The target was a TusA family sulfurtransferase from the Terrabacteria group: MTGMTGSPPRILDLRGVGCPLNYVKCRVALDRAAPGERIEMWLDHGEPEENVPRSCEEDGIPVLLVEDSAQGYVRVVVERSEGS

The starting binder was a 121-residue nanobody: EVQLVESGGGLVQPGGSLRLSCAASGSISRIINMAWYRQAPGKGRELVAGISSGGNTLYADSVKGRFTISRDNAKNTLYLQMNSLRPEDTAVYYCAFRLRGRGSPGAENYWGQGTLVTVSS

This is the structural model for those sequences.
């Protein structure tokens, strides 16, 4: 990280990681994040792009963005809740 | 099939305001995410603002405090209120809806045709 405030979301590269291990890795990263911190995940198309955001929503983790990247992976931004 | 139609673009002076609309028609089900993107001449397309099905918003740093994304759930319409416009906001603005697909795992992405916003004296 290069900045103290306004830092970009931390990248969690989950390409090649299948369900449910990709979600386990997401939860570990969120547990280690500061409240309000954002994590950008890179997911494969298919089951990962469906299941990881759904699991986040089911567990009350805010999903802020889901979009395709030019490189062919799906970008998903989530946030560590203040009350977590 | 889903069609997205943007409107509200035009020519405006620096400091002015515009409100973009994106009307969705067709079979809309299970919206995952809605967003506004823009593409300036000679540049790649960049995210401007997004809003999830749960109402969570995300803004590009360059527009925070000046632009507001919102939606009308009853009309499947997405809005972008753009205030304090600057020449660097000049671009074609696109709306995009991401829906859960009906077939194999995955999602369906729909894009509008774009609406031009020009900010110039």
């Amino acid at each position: 990280m290069t900045g103290m405030t306004g830092s970009p979301p931390r990248i969690l590269d989950l390409r090649g990681v299948g369900c449910p291990l990709n979600y386990v890795k997401c939860r570990v990263a969120l547990d280690r994040a500061a409240p309000g911190e954002r994590i950008e995940m890179w997911l494969d198309h298919g089951e990962p792009e469906e299941n990881v955001p759904r699991s986040c929503e089911e567990d009350g983790i805010p999903v802020l963005l889901v979009e395709d990247s030019a490189q062919g992976y799906v970008r998903v931004v989530v946030e560590r809740s203040e009350g977590s | 099939e889903v069609q997205l139609v943007e409107s509200g673009g035009g020519l405006v002076q620096p400091g002015g305001s515009l409100r973009l609309s994106c009307a969705a028609s067709g079979s809309i089900s299970r919206i995952i995410n809605m967003a506004w993107y823009r593409q300036a001449p000679g540049k790649g397309r960049e995210l401007v603002a997004g809003i999830s099905s749960g109402g969570n918003t995300l803004y590009a740093d360059s527009v925070k405090g000046r632009f507001t994304i919102s939606r009308d759930n009853a009309k499947n319409t997405l809005y972008l209120q753009m205030n304090s416009l600057r020449p660097e906001d000049t671009a074609v603005y696109y709306c995009a809806f991401r829906l859960r697909g009906r077939g194999s795992p995955g999602a369906e992405n729909y894009w509008g045709q774009g609406t031009l916003v020009t900010v110039s004296s």

The site centered on a nonpolar stretch of the target, Pro62 to Val66, beside a helical face carrying Glu49, Glu50, Arg54, Glu57 and Glu58. Numbering ran sequentially along each chain, without an antibody scheme. All structures and effects on binding were computed, not measured. Each design mutated the reference, meaning the best binder so far.

## Design 1

Asparagine 33 to aspartate was paired with glycine 106 to valine. Asn33, in CDR1, had packed against target Leu65 and hydrogen-bonded to the Val66 backbone; in CDR3, the Gly106 backbone had bonded to target Glu50. The computed call on binding was unfavorable. No reliable pose emerged, and neither mutation could be blamed alone.

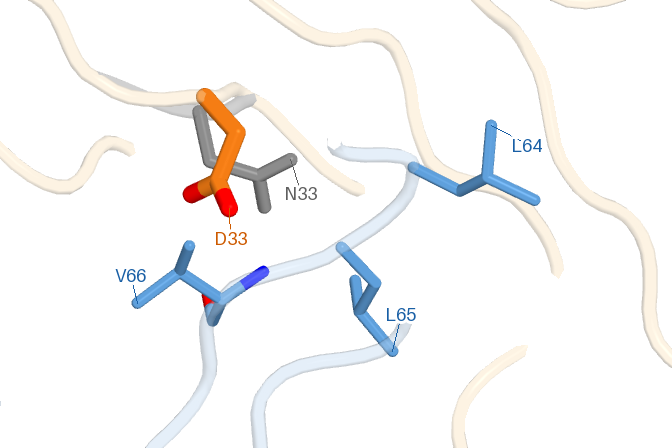
Asparagine 33 to aspartate overlaid on the earlier pose, with the old side chain gray, the new one orange, and target Leu64, Leu65 and Val66 blue. These views use one predicted model apiece and draw its polar contacts as dashes; the description keeps to bonds found in a majority of the models.

## Design 2

Glycine 54 to alanine in CDR2 accompanied glycine 101 to leucine in CDR3. Neither glycine had touched the target consistently. The variant was predicted to associate less readily than the reference. Its placement was uncertain, so contacts offered no explanation.

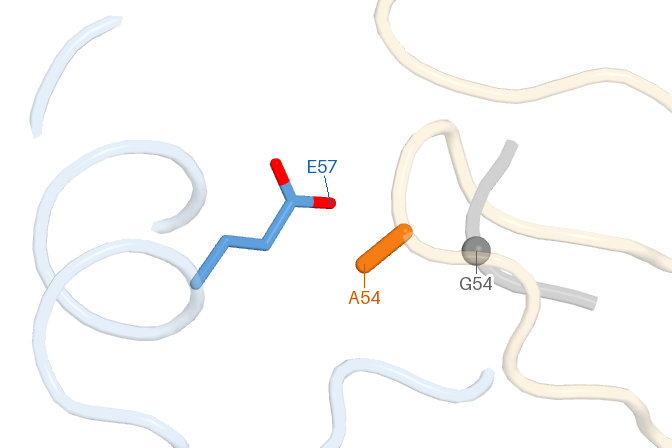
Glycine 54 to alanine, with target Glu57.

## Design 3

Arginine 98 to leucine replaced a CDR3 residue that had formed salt bridges with target Glu49 and Asp68 and rested against Val66. The predicted verdict was weaker binding. No dependable pose remained, but losing a positive charge beside two carboxylates was a plausible cause.

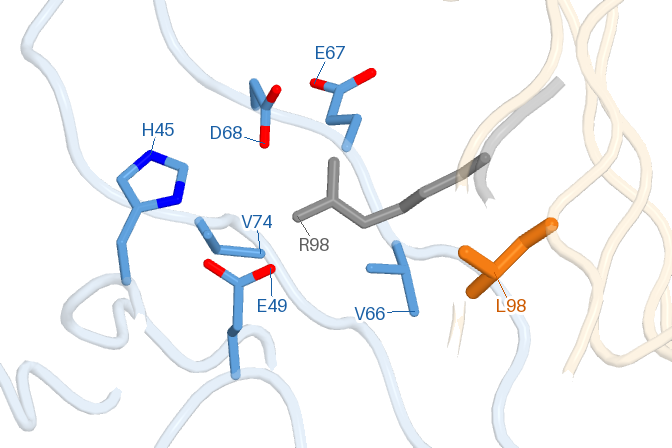
Arginine 98 to leucine, with target Glu49, Val66 and Asp68.

## Design 4

Asparagine 33 to proline came with glutamate 108 to arginine in CDR3. Asn33 had contacted target Leu65 and the Val66 backbone, while Glu108 had no steady partner. Following these mutations, the target was expected to be bound better, and this design replaced the start as the reference.

The pose shifted: Pro33 packed against target Val63, Leu65 and Val66, and Arg108 formed a salt bridge with target Glu49. The binder's CDR2 also gained hydrogen bonds to target Arg38 and Glu79. Nonpolar packing and charge pairing could both have helped.

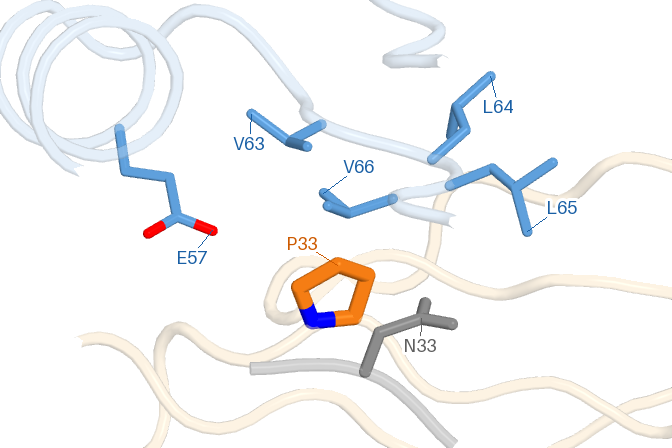
Asparagine 33 to proline, with target Val63 through Val66.

## Design 5

Arginine 100 to threonine shortened a CDR3 side chain that had lain against target Arg54. The mutant was predicted to bind about as avidly as the reference and was not kept. Thr100 packed against target Glu50, and binder Arg30 gained a salt bridge to target Glu57, apparently without net benefit.

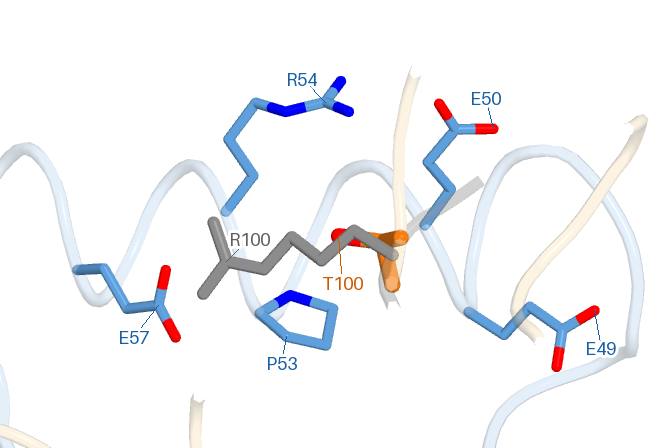
Arginine 100 to threonine, with target Glu50, Arg54 and Glu57.

## Design 6

Isoleucine 31 to valine trimmed a CDR1 residue that had packed against target Glu57. The computed effect on binding was neutral, and the reference stood. Val31 only grazed that glutamate, a loss perhaps offset by a new hydrogen bond from the binder's Gly101 backbone to target Glu50.

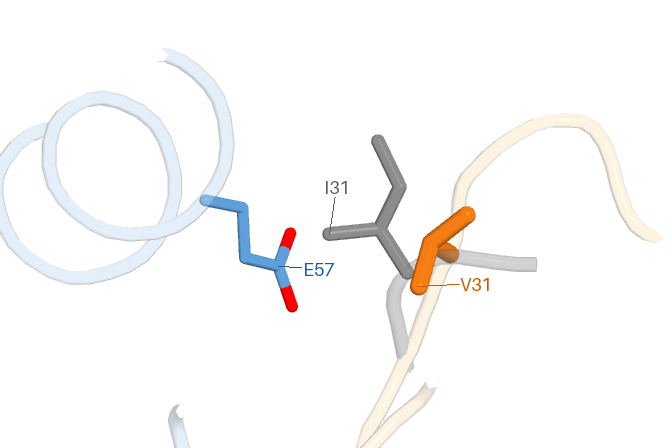
Isoleucine 31 to valine, with target Glu57.

## Design 7

Asparagine 109 to threonine altered a CDR3 residue that had lightly touched target Asp68. The variant was predicted to associate more readily and became the reference. Thr109 brushed target Val66, and binder Lys64 gained contact with target Thr5. These small changes did not clearly explain the gain.

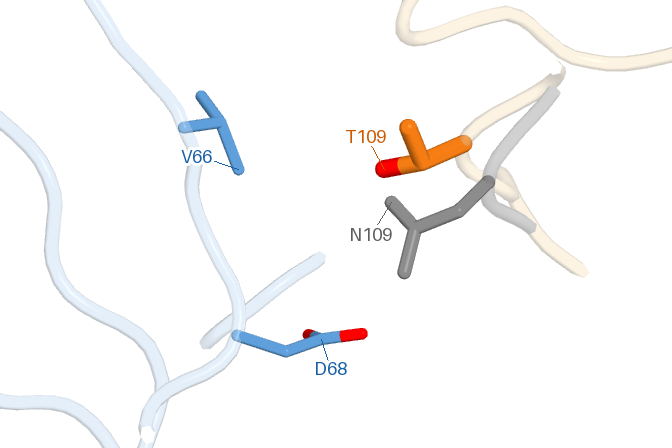
Asparagine 109 to threonine, with target Val66 and Asp68.

## Design 8

Proline 33 to asparagine restored the starting residue where the ring had packed against target Leu65 and Val66. The modelled verdict was much weaker binding, so proline stayed.

Asn33 regained its hydrogen bond to the target's Val66 backbone, but the pose shifted and binder Ile32 left target Glu57 and Val63 for Val66. With Arg108 unchanged, this isolated a contribution from proline and suggested that nonpolar packing mattered more here than the hydrogen bond.

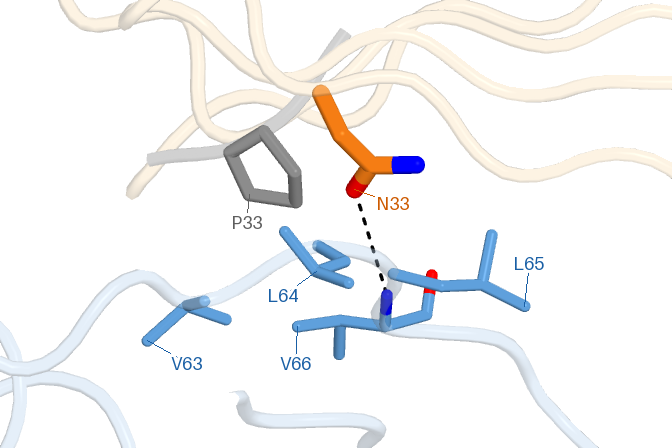
Proline 33 to asparagine, with target Val63 through Val66.

## Design 9

Asparagine 56 to valine was combined with glycine 106 to asparagine. Asn56, in CDR2, had touched target Pro62 and hydrogen-bonded to Glu79; Gly106 had skimmed target Glu50. Afterward, the target was expected to be bound about equally well, and neither mutation was kept.

Val56 packed against target Pro62 and Leu64, possibly compensating for the lost bond. Asn106 made only glancing contacts with target Gly46, Glu49 and Glu50.

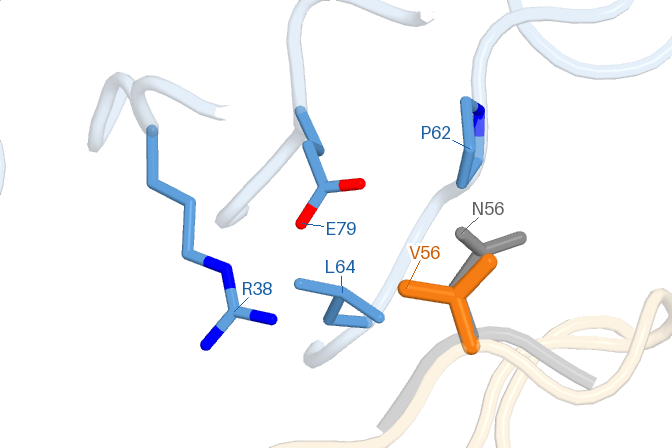
Asparagine 56 to valine, with target Pro62, Leu64 and Glu79.

## Design 10

Threonine 109 to valine exchanged a hydroxyl for a methyl in a residue that had brushed target Val66. The mutant was predicted to bind far less avidly and was dropped.

Val109 had no stable target contact, and target Glu50 lost both a salt bridge from binder Arg100 and a backbone hydrogen bond from binder Ala107. Since valine and threonine are similar in shape, the hydroxyl may have helped position CDR3.

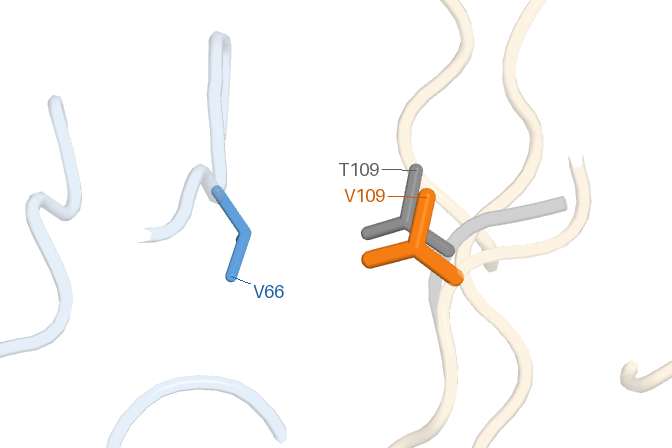
Threonine 109 to valine, with target Val66.

## Design 11

Arginine 98 to glutamine removed the charge from a residue that, in this reference, had packed against target Val66. The computed call was strongly unfavorable, and arginine stayed.

Gln98 kept that packing and added a hydrogen bond to the target's Val66 backbone, but binder Ala107 lost its bond to target Glu50, and binder Arg30 approached the like-charged target Arg54. A neutral side chain probably could not replace a cation near this acidic surface.

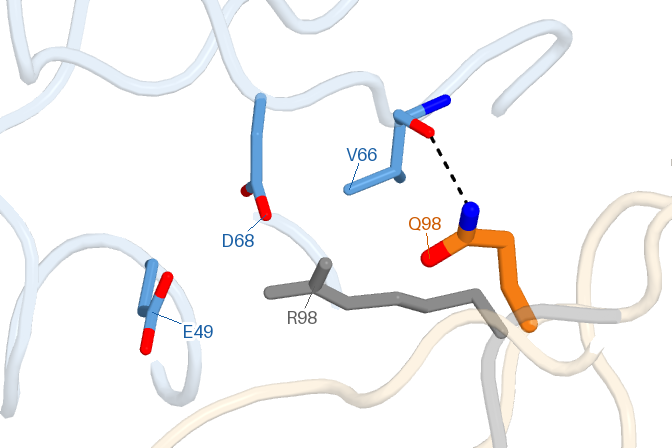
Arginine 98 to glutamine, with target Glu49, Val66 and Asp68.

## Design 12

Arginine 100 to threonine recurred, now in a reference that carried Thr109 and paired Arg100 with target Glu50 in a salt bridge. The variant was predicted to associate more readily and was carried forward.

Thr100 gave up the bridge and only grazed target Arg54. Removing positive charge near that arginine may have helped, but this alone would not explain the neutral result in design 5. The effect apparently depended on the surrounding loop.

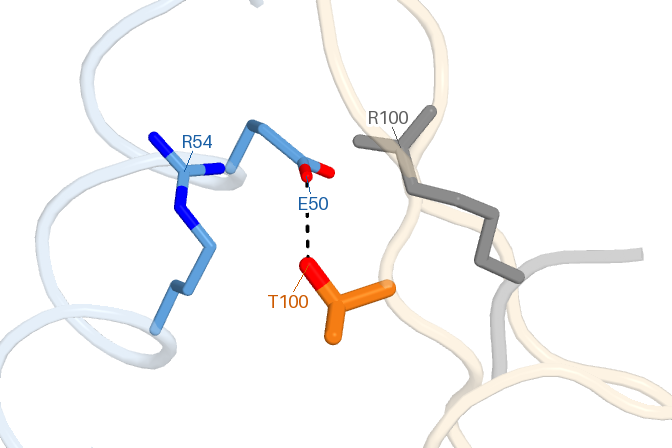
Arginine 100 to threonine, with the old binder overlaid on the new pose beside target Glu50 and Arg54.

## Design 13

Proline 33 to methionine put a flexible chain where the ring had contacted target Val63, Leu65 and Val66. The predicted verdict was steady binding, and proline was retained. In a shifted pose, Met33 packed against target Leu64 and Leu65. Set beside design 8, this suggested that nonpolar character mattered more than the ring itself.

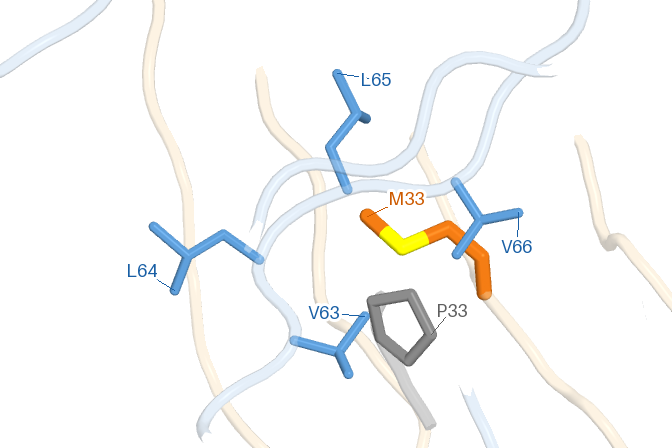
Proline 33 to methionine, with target Val63 through Val66.

## Design 14

Arginine 30 to lysine changed a CDR1 residue that had rested against target Glu57. Following the mutation, the target was expected to be bound better, and this became the reference.

Lys30 formed a salt bridge with that glutamate. Binder Tyr37 gained packing against target Glu67, and binder Arg98 a hydrogen bond to the target's Glu49 backbone. With charge conserved, the shorter lysine probably offered better pairing geometry.

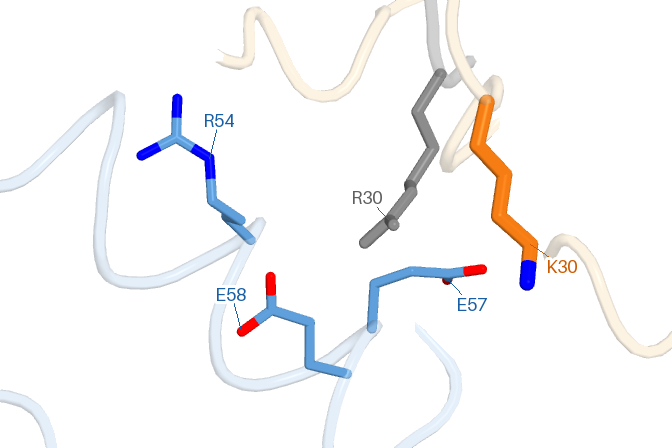
Arginine 30 to lysine, with target Arg54, Glu57 and Glu58.

## Design 15

Glycine 101 to leucine, alone this time, added bulk where the binder had faintly touched target Glu50 and Arg54. The mutant was predicted to bind much as the reference did and was not adopted. Leu101 found no lasting target partner, which may explain the tolerance, although some contacts changed elsewhere.

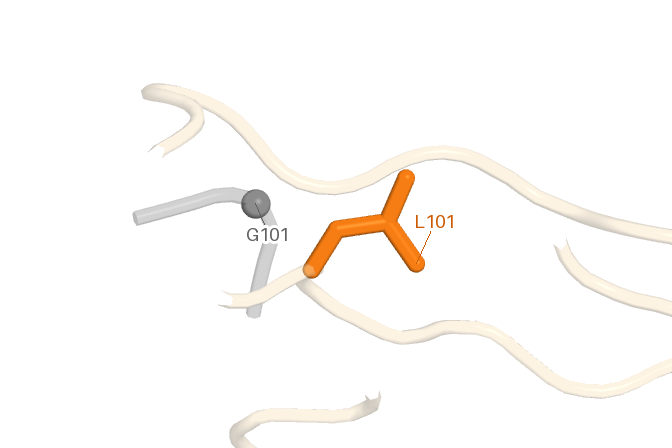
Glycine 101 to leucine, with the old binder overlaid on the new pose and no target residue near enough to draw.

## Design 16

Arginine 98 to asparagine shortened a side chain that had held target Glu49 by a salt bridge and a bond to its backbone, while touching target Val66. The computed call was strongly unfavorable, and the reference stood. Asn98 retained only the Val66 contact. As with leucine and glutamine, lost charge and reach were likely causes.

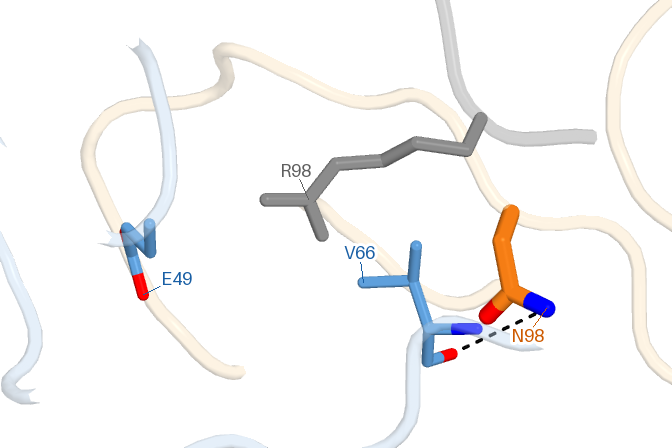
Arginine 98 to asparagine, with target Glu49 and Val66.

## The resulting binder

Design 14 was the best overall: EVQLVESGGGLVQPGGSLRLSCAASGSISKIIPMAWYRQAPGKGRELVAGISSGGNTLYADSVKGRFTISRDNAKNTLYLQMNSLRPEDTAVYYCAFRLTGRGSPGARTYWGQGTLVTVSS

It carried arginine 30 to lysine, asparagine 33 to proline, arginine 100 to threonine, glutamate 108 to arginine and asparagine 109 to threonine. Its interface was modelled with confidence, and its predicted binding was far better than that of the start.

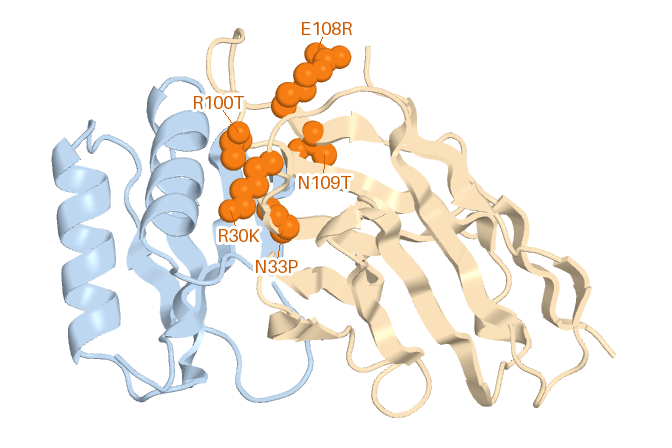
The final complex, with the target pale blue, the binder pale orange and the mutated side chains as orange spheres.

The predictions favored a nonpolar residue at binder position 33, proline or methionine, against the target's Val63 to Val66 stretch, with binder Ile32, Leu47 and Leu58 packing alongside. They also favored well-placed positive charges: binder Arg98 at target Glu49, and binder Lys30 at target Glu57. Charge was not preferred everywhere, since threonine matched or beat arginine at binder position 100. Binder Arg108 was never tested alone, and its salt bridge was not among the final contacts.

At binder position 109, threonine was preferred despite little direct contact. The changes predicted to be most worth avoiding were valine there, a return to asparagine at 33, and replacing Arg98 with a neutral side chain.